# Editing a minibinder against a DUF2314 domain-containing protein

The target is a DUF2314 domain-containing protein from Pirellulaceae.

Target sequence: MDEAIAKAKKSVDKFIKILESGEGEDFAVKAPIKDGEKVEHFWITNIKFKDGKFIGRIGNDPGIVENVTINQKWTVGKEDISDWMFMRDDKIHGNFTMRPLLKTLPEAQAKQLRALLADP

Starting binder: NDDDDFNPKDSFEQKIIKRKLKKHFKRTMEALIIKYNQGEDKEKVLQEIEDLKRDFRMFRILMFGQ

In silico complex, binder last:
Amino acid sequence: MDEAIAKAKKSVDKFIKILESGEGEDFAVKAPIKDGEKVEHFWITNIKFKDGKFIGRIGNDPGIVENVTINQKWTVGKEDISDWMFMRDDKIHGNFTMRPLLKTLPEAQAKQLRALLADP
Amino acid sequence: NDDDDFNPKDSFEQKIIKRKLKKHFKRTMEALIIKYNQGEDKEKVLQEIEDLKRDFRMFRILMFGQ
Repeated sequence: MDEAIAKAKKSVDKFIKILESGEGEDFAVKAPIKDGEKVEHFWITNIKFKDGKFIGRIGNDPGIVENVTINQKWTVGKEDISDWMFMRDDKIHGNFTMRPLLKTLPEAQAKQLRALLADP
Repeated sequence: NDDDDFNPKDSFEQKIIKRKLKKHFKRTMEALIIKYNQGEDKEKVLQEIEDLKRDFRMFRILMFGQ
């Protein structure tokens, strides 16, 4: 997991260029949200990038934290993201944190999910 | 029966995977139907169709509880 996050952070400037060009859809970044000692990662959707920050909306119901809700407006600095993704050519680009999860699935289903991902 | 490939409780990521998996399933099924209509190896093609349906159902159960 840490290696996947590092790959996402290392390539975030490439993602930002693509986001600003508009050559894709469903652009999102993943970021940690803290609630006291609890931490939960969320996909932040409908994002724009301005002044070093992604501005968007929380893309899922919380399962651990209690201080945010789905569709709530949220801002995260580019250095604080844990992943990024977008859709292009019917493939999921980025989403580095999904790749460790492939190892936990039966091979038939891992193969189907792998087929949806773009090559790195 | 249920009216949504998009469950309101699905996360952003689940909605994208569900949409893309459905598109992949549709494209693959269309190709198999064309192959079936071409008349060669019909029993083999029917087995491929059943395998595709089974794998699609299992993915939905494992990833979405459906």

Every structure and every effect on binding here is a computational judgement drawn from a predicted interface, not a measurement.

## Step 1: I16H, I17F and L62V

The starting binder is the first working design, and it docks too uncertainly for contacts to be assigned. It receives I16H and I17F in helix 1 and L62V in helix 2. Predicted affinity is lower, and the edits are dropped. Placement remains uncertain, so no contact explains why.

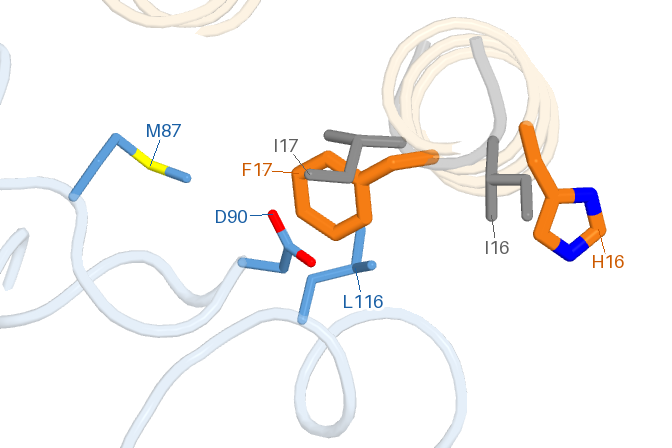
I17F and I16H near target M87, D90 and L116 (blue), with old side chains gray, new ones orange and the old binder overlaid on the new pose. These views use one predicted model apiece and draw its polar contacts as dashes; some don't hold up in repeat predictions, and the text doesn't count them.

## Step 2: R19K, K23I and H24Y

R19K, K23I and H24Y replace polar helix 1 residues whose partners are likewise unknown. The modelled interaction gets weaker. Again there is no reliable arrangement to interpret, and the starting sequence stays.

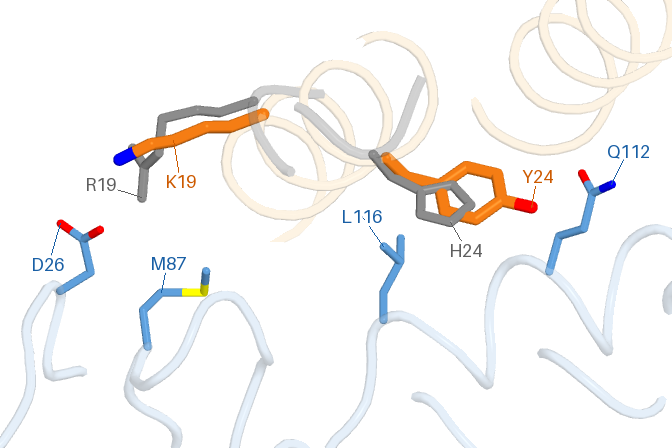
H24Y and R19K with target D26, M87, Q112 and L116.

## Step 3: K20A and L62M

K20A shortens a charged side chain and L62M swaps a branched one for a flexible one, both at positions without assignable contacts. The pair is predicted to improve binding and enters the working design. Binder A20 nestles against target I92 and L116, while M62 meets target Q109. Alanine plausibly suits that hydrophobic patch better than lysine, although the two edits cannot be separated.

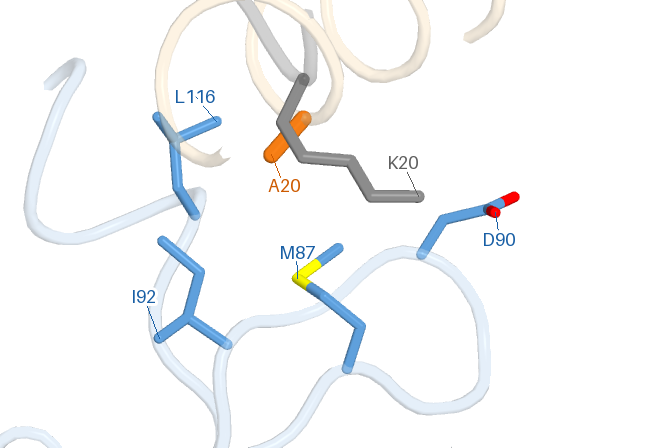
K20A among target M87, D90, I92 and L116.

## Step 4: S11Q

S11Q lengthens a loop residue that grazes target G59 and N60. Predicted affinity is lower, so serine stays. Glutamine rests on target N60, but despite gains elsewhere, binder K23 loses its salt bridge to target D90, and binder E13 and H24 lose packing. The longer side chain may shift the binder's seating.

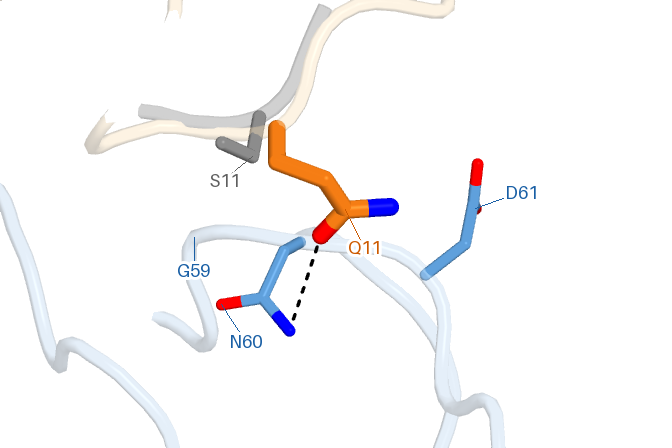
S11Q beside target G59, N60 and D61.

## Step 5: A20R, D55S and M62L

A20R enlarges the alanine facing target I92 and L116, D55S alters a residue with a backbone hydrogen bond to target Q112, and M62L restores leucine beside target Q109. The set is predicted to impair binding and is discarded. Binder R20 reaches target M87 and D90 but leaves I92, S55 hydrogen-bonds to target Q109, and binder L62 finds no lasting partner. A long, charged residue at position 20 is one possible cause.

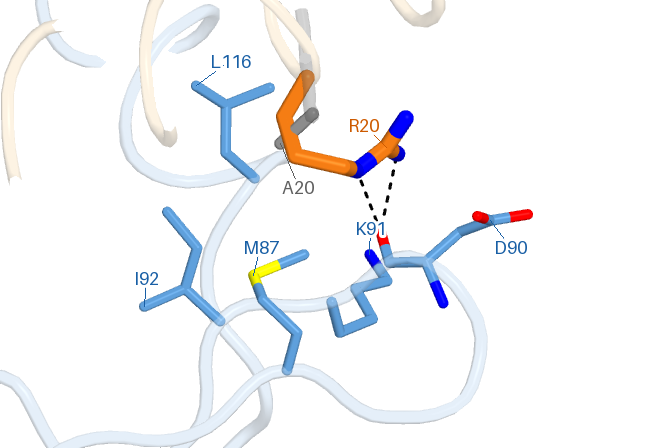
A20R with target M87, D90, I92 and L116.

## Step 6: R27Q, F56R and M62L

R27Q and F56R change residues that only brush target D90 and Q112, respectively, and M62L replaces the methionine on target Q109. The modelled interaction gets stronger, and all three are kept. Binder Q27 and R56 remain peripheral, while L62 meets target P106 as well as Q109. That may help, but M62L also appeared in step 5, and the contacts do not settle the cause.

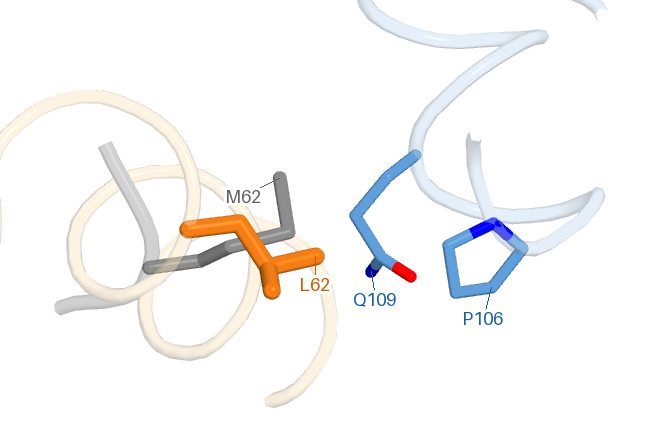
M62L beside target P106 and Q109.

## Step 7: I17L

I17L moves the branch point of a side chain in faint contact with target I92, M98 and L116. Predicted affinity is higher, and the edit is carried forward. Leucine settles on target M98, binder L21 and F59 gain target L116, and binder M63 gains target L101. Its shape seems to let both helices sit more snugly.

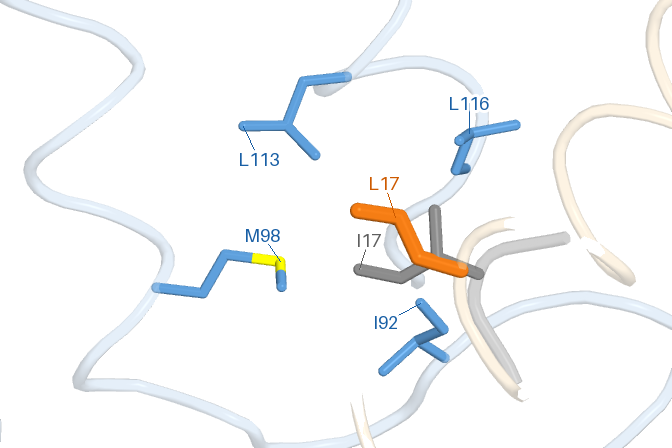
I17L among target I92, M98, L113 and L116.

## Step 8: E13L, M58G and L62I

E13L replaces a glutamate that hydrogen-bonds to target W43 and N95 and lies against M98. M58G removes a side chain on target Q109, and L62I reshapes one on target P106 and Q109. Predicted affinity is much lower, and none is kept. Binder L13 loses the hydrogen bonds, G58 hardly reaches the target, and I62 retains its partners. Lost polar pairing and glycine's tendency to loosen helices could both contribute.

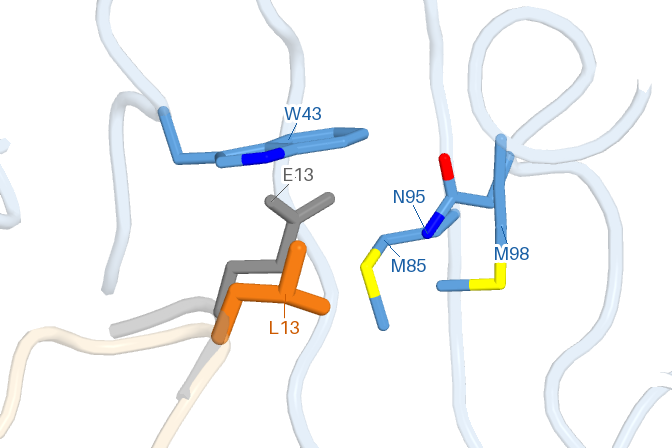
E13L with target W43, M85, N95 and M98.

## Step 9: R56K

R56K preserves the charge of a residue that skims target Q112. The modelled interaction gets weaker, so arginine stays. Lysine is just as peripheral, and although binder L21 slips off target L116, the local contacts offer no explanation.

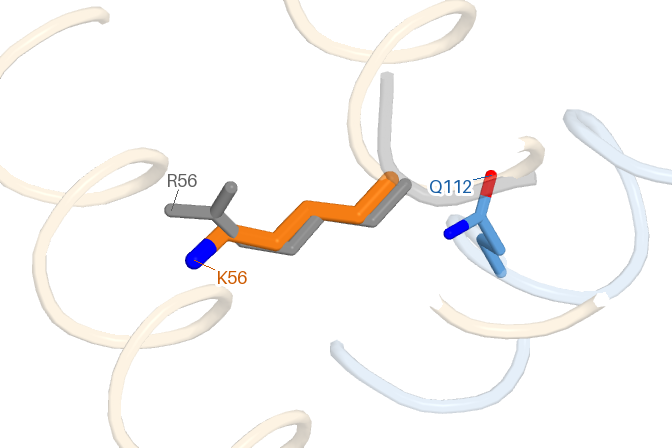
R56K near target Q112.

## Step 10: D55Y and L62I

D55Y replaces the aspartate with backbone hydrogen bonds to target Q109 and Q112, and L62I alters the leucine on target P106 and Q109. The pair is predicted to impair binding severely and is dropped. Tyrosine leans on target A108 and Q112 without those bonds, while isoleucine keeps leucine's partners. Binder L21 and M58 also lose contacts, suggesting that the bulky ring disturbs the fit.

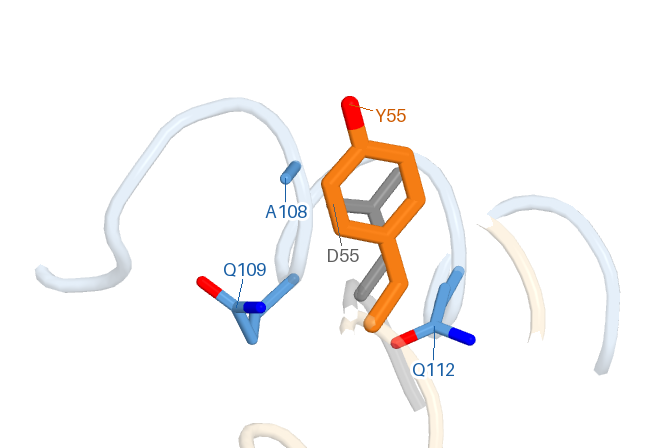
D55Y beside target A108, Q109 and Q112.

## Step 11: F12T and L21V

Binder F12 spans target D26, A28, W43, T45, G59 and M85, and binder L21 rests on target L116. F12T and L21V shrink both. Predicted affinity is lower, and neither is retained. Threonine hydrogen-bonds to target G59 but covers only that residue and T45, while valine still reaches target L116. Losing the ring's broad coverage is a likely contributor.

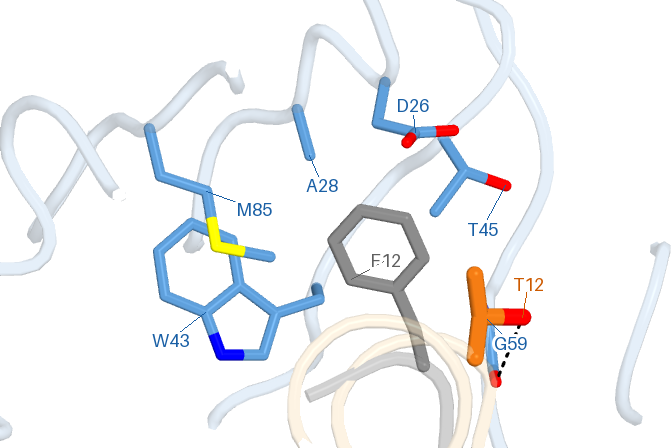
F12T with target A28, W43, T45, G59 and M85.

## Step 12: L21K

L21K puts a charge where leucine meets target L116. The modelled interaction gets far weaker, and leucine stays. The binder can no longer be placed reliably, probably because burying lysine against a hydrophobic surface is costly.

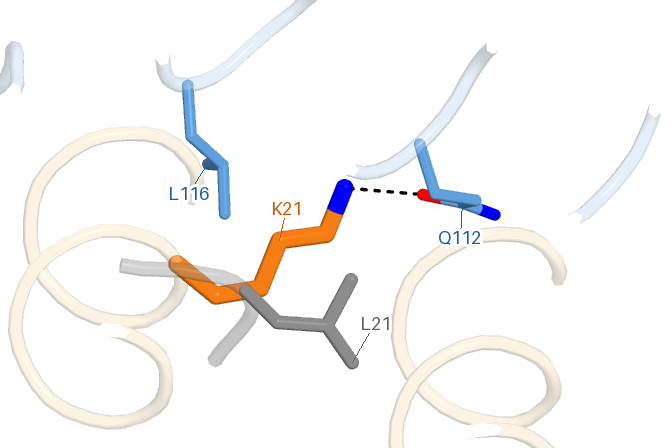
L21K near target Q112 and L116.

## Step 13: L17V, D55F and M58R

L17V shortens the leucine on target M98, D55F replaces the aspartate bonded to target Q109 and Q112, and M58R adds charge against target Q109. Predicted affinity is much lower, so the working design stands. Binder V17 and R58 make only glancing contact, and F55 touches the aspartate's partners without hydrogen bonds. Any of these losses could matter.

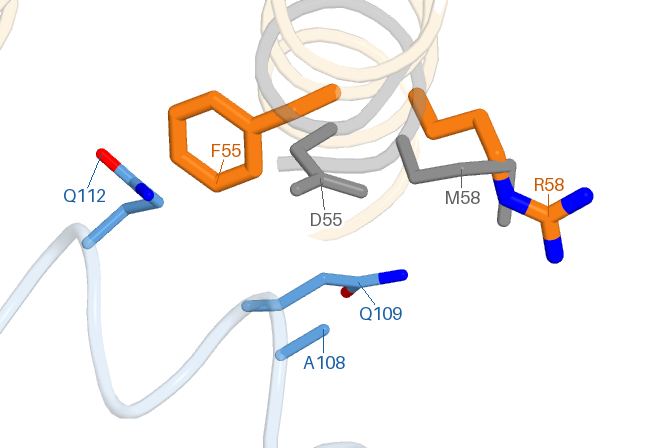
D55F and M58R with target A108, Q109 and Q112.

## Step 14: F12L

F12L swaps the ring lying across target W43 and its neighbours for a smaller hydrophobic group. The edit is predicted to impair binding and is set aside. Leucine reaches only target T45 and M85, and the backbone hydrogen bond to target G59 disappears. Hydrophobicity alone appears insufficient here.

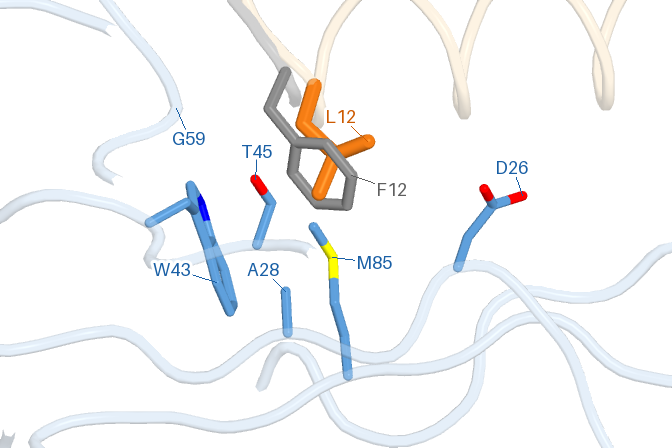
F12L among target D26, W43, T45, G59 and M85.

## Step 15: L21M and F59Y

L21M changes the leucine on target L116, and F59Y adds a hydroxyl to the ring against target Q109, Q112, L113 and L116. The modelled interaction gets much weaker, and both are dropped. Methionine keeps target L116 and adds Q112, whereas tyrosine loses both target leucines. The hydroxyl may draw the ring away from them, though neither edit is tested alone.

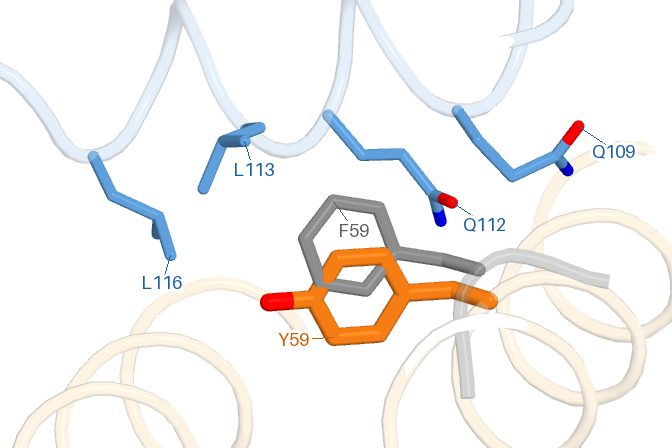
F59Y with target Q109, Q112, L113 and L116.

## Step 16: Q27F and F59D

Q27F changes a residue at the fringe of target D90, and F59D replaces the same ring with an acid. Predicted affinity is far lower, and neither is kept. Binder F27 remains marginal, while D59 only hydrogen-bonds to target Q109. A charge beside target L113 and L116 is probably unfavorable.

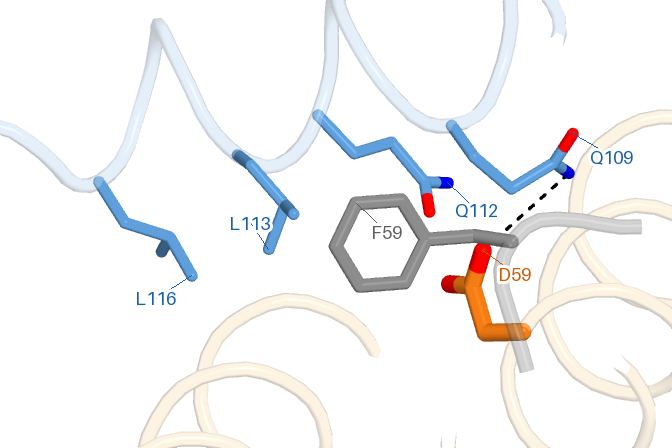
F59D beside target Q109, Q112, L113 and L116.

## Step 17: F12R

F12R substitutes a flexible cation for the ring covering target A28, W43, M85 and nearby residues. This is predicted to impair binding greatly, so phenylalanine stays. No dependable docking remains, which suggests that this largely nonpolar patch accommodates charge poorly.

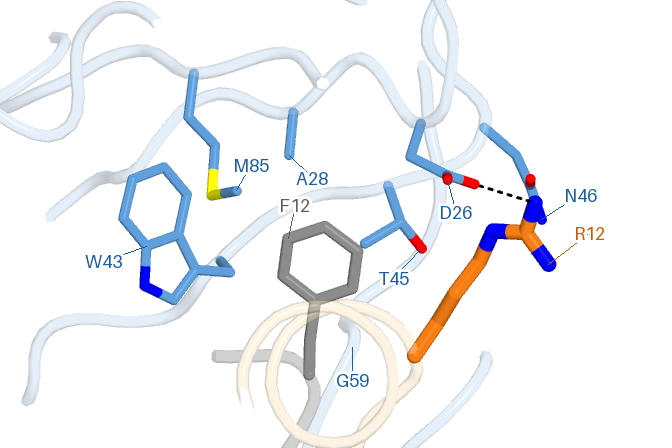
F12R with target D26, A28, W43, T45 and M85.

## Step 18: R56Y, F59T and L62I

R56Y alters the arginine skimming target Q112, F59T removes the ring on target Q109, Q112, L113 and L116, and L62I changes the leucine on target P106 and Q109. Predicted affinity is about the same, and the working design is retained. Binder Y56 and I62 keep their predecessors' contacts, while T59 hydrogen-bonds to target Q112 and touches L113. Threonine's hydroxyl and methyl groups may together compensate for the ring.

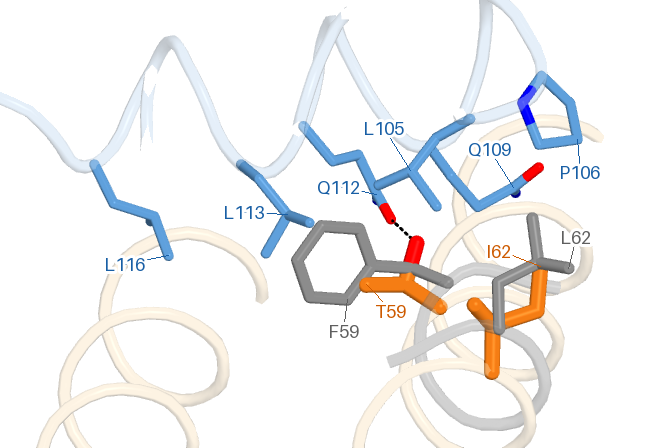
F59T and L62I with target P106, Q109, Q112 and L113.

## Step 19: I16M

I16M removes the branch from a side chain contacting target D26, M85, M87 and I92. The modelled interaction is essentially unchanged, and isoleucine stays. Methionine loses target I92, perhaps offset by new salt bridges from binder R19 to target E25 and D90.

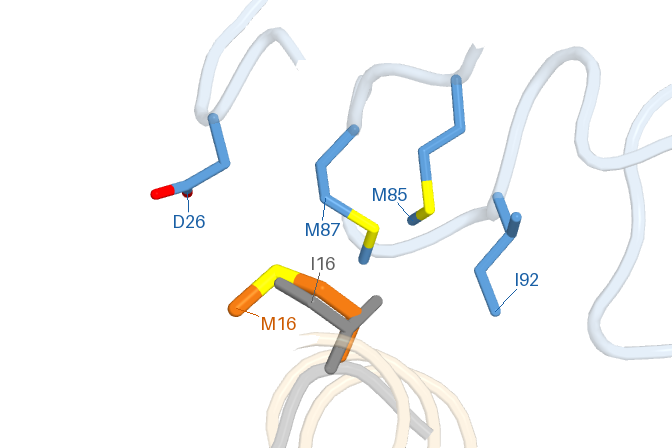
I16M among target D26, M85, M87 and I92.

## The design with I17L, K20A, R27Q and F56R

The best design comes from step 7, with position 62 back at its original leucine. Its interface is confidently modelled, and its predicted affinity is far higher than that of the start.

Final binder: NDDDDFNPKDSFEQKILKRALKKHFKQTMEALIIKYNQGEDKEKVLQEIEDLKRDRRMFRILMFGQ

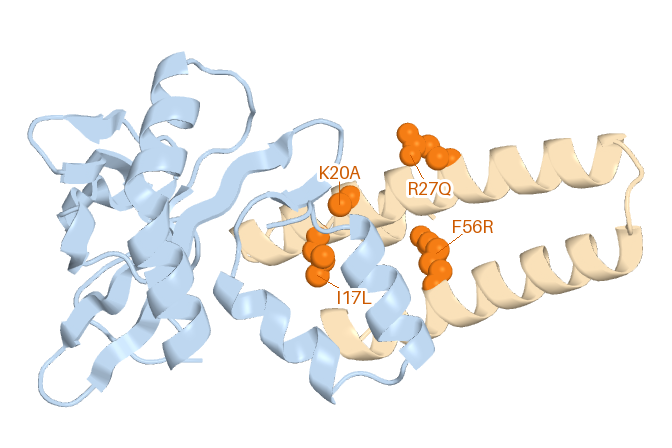
The whole final complex, with the target pale blue, the binder pale orange and side chains that differ from the start as orange spheres.

## What this target wants from a binder

On binder helix 1, the predictions favor a broad aromatic ring at position 12, lying across the target's strands around W43 and M85. Beside it, they favor a glutamate at 13 that can hydrogen-bond to target W43 and N95. A nonpolar face follows: isoleucine or methionine at 16, leucine at 17 against target M98, and a small alanine at 20 with leucine at 21 against target L116. Binder R19 and K23 border this face with salt bridges to target D26 and D90.

On helix 2, where most evidence comes from combined edits, the predictions favor aspartate at 55 and methionine at 58 near target Q109, with hydrophobic residues at 62 and 63 toward target P106, L101 and L105. Position 59 suits phenylalanine, though threonine is tolerated in one combination, and both reach target L113.

The predictions most clearly disfavor positive charge at binder positions 12 and 21, and they also disfavor smaller residues at 12, glutamine at 11 and lysine at 56. With less certainty, they argue against long, charged residues at 20, aromatic rings at 55, and tyrosine or aspartate at 59.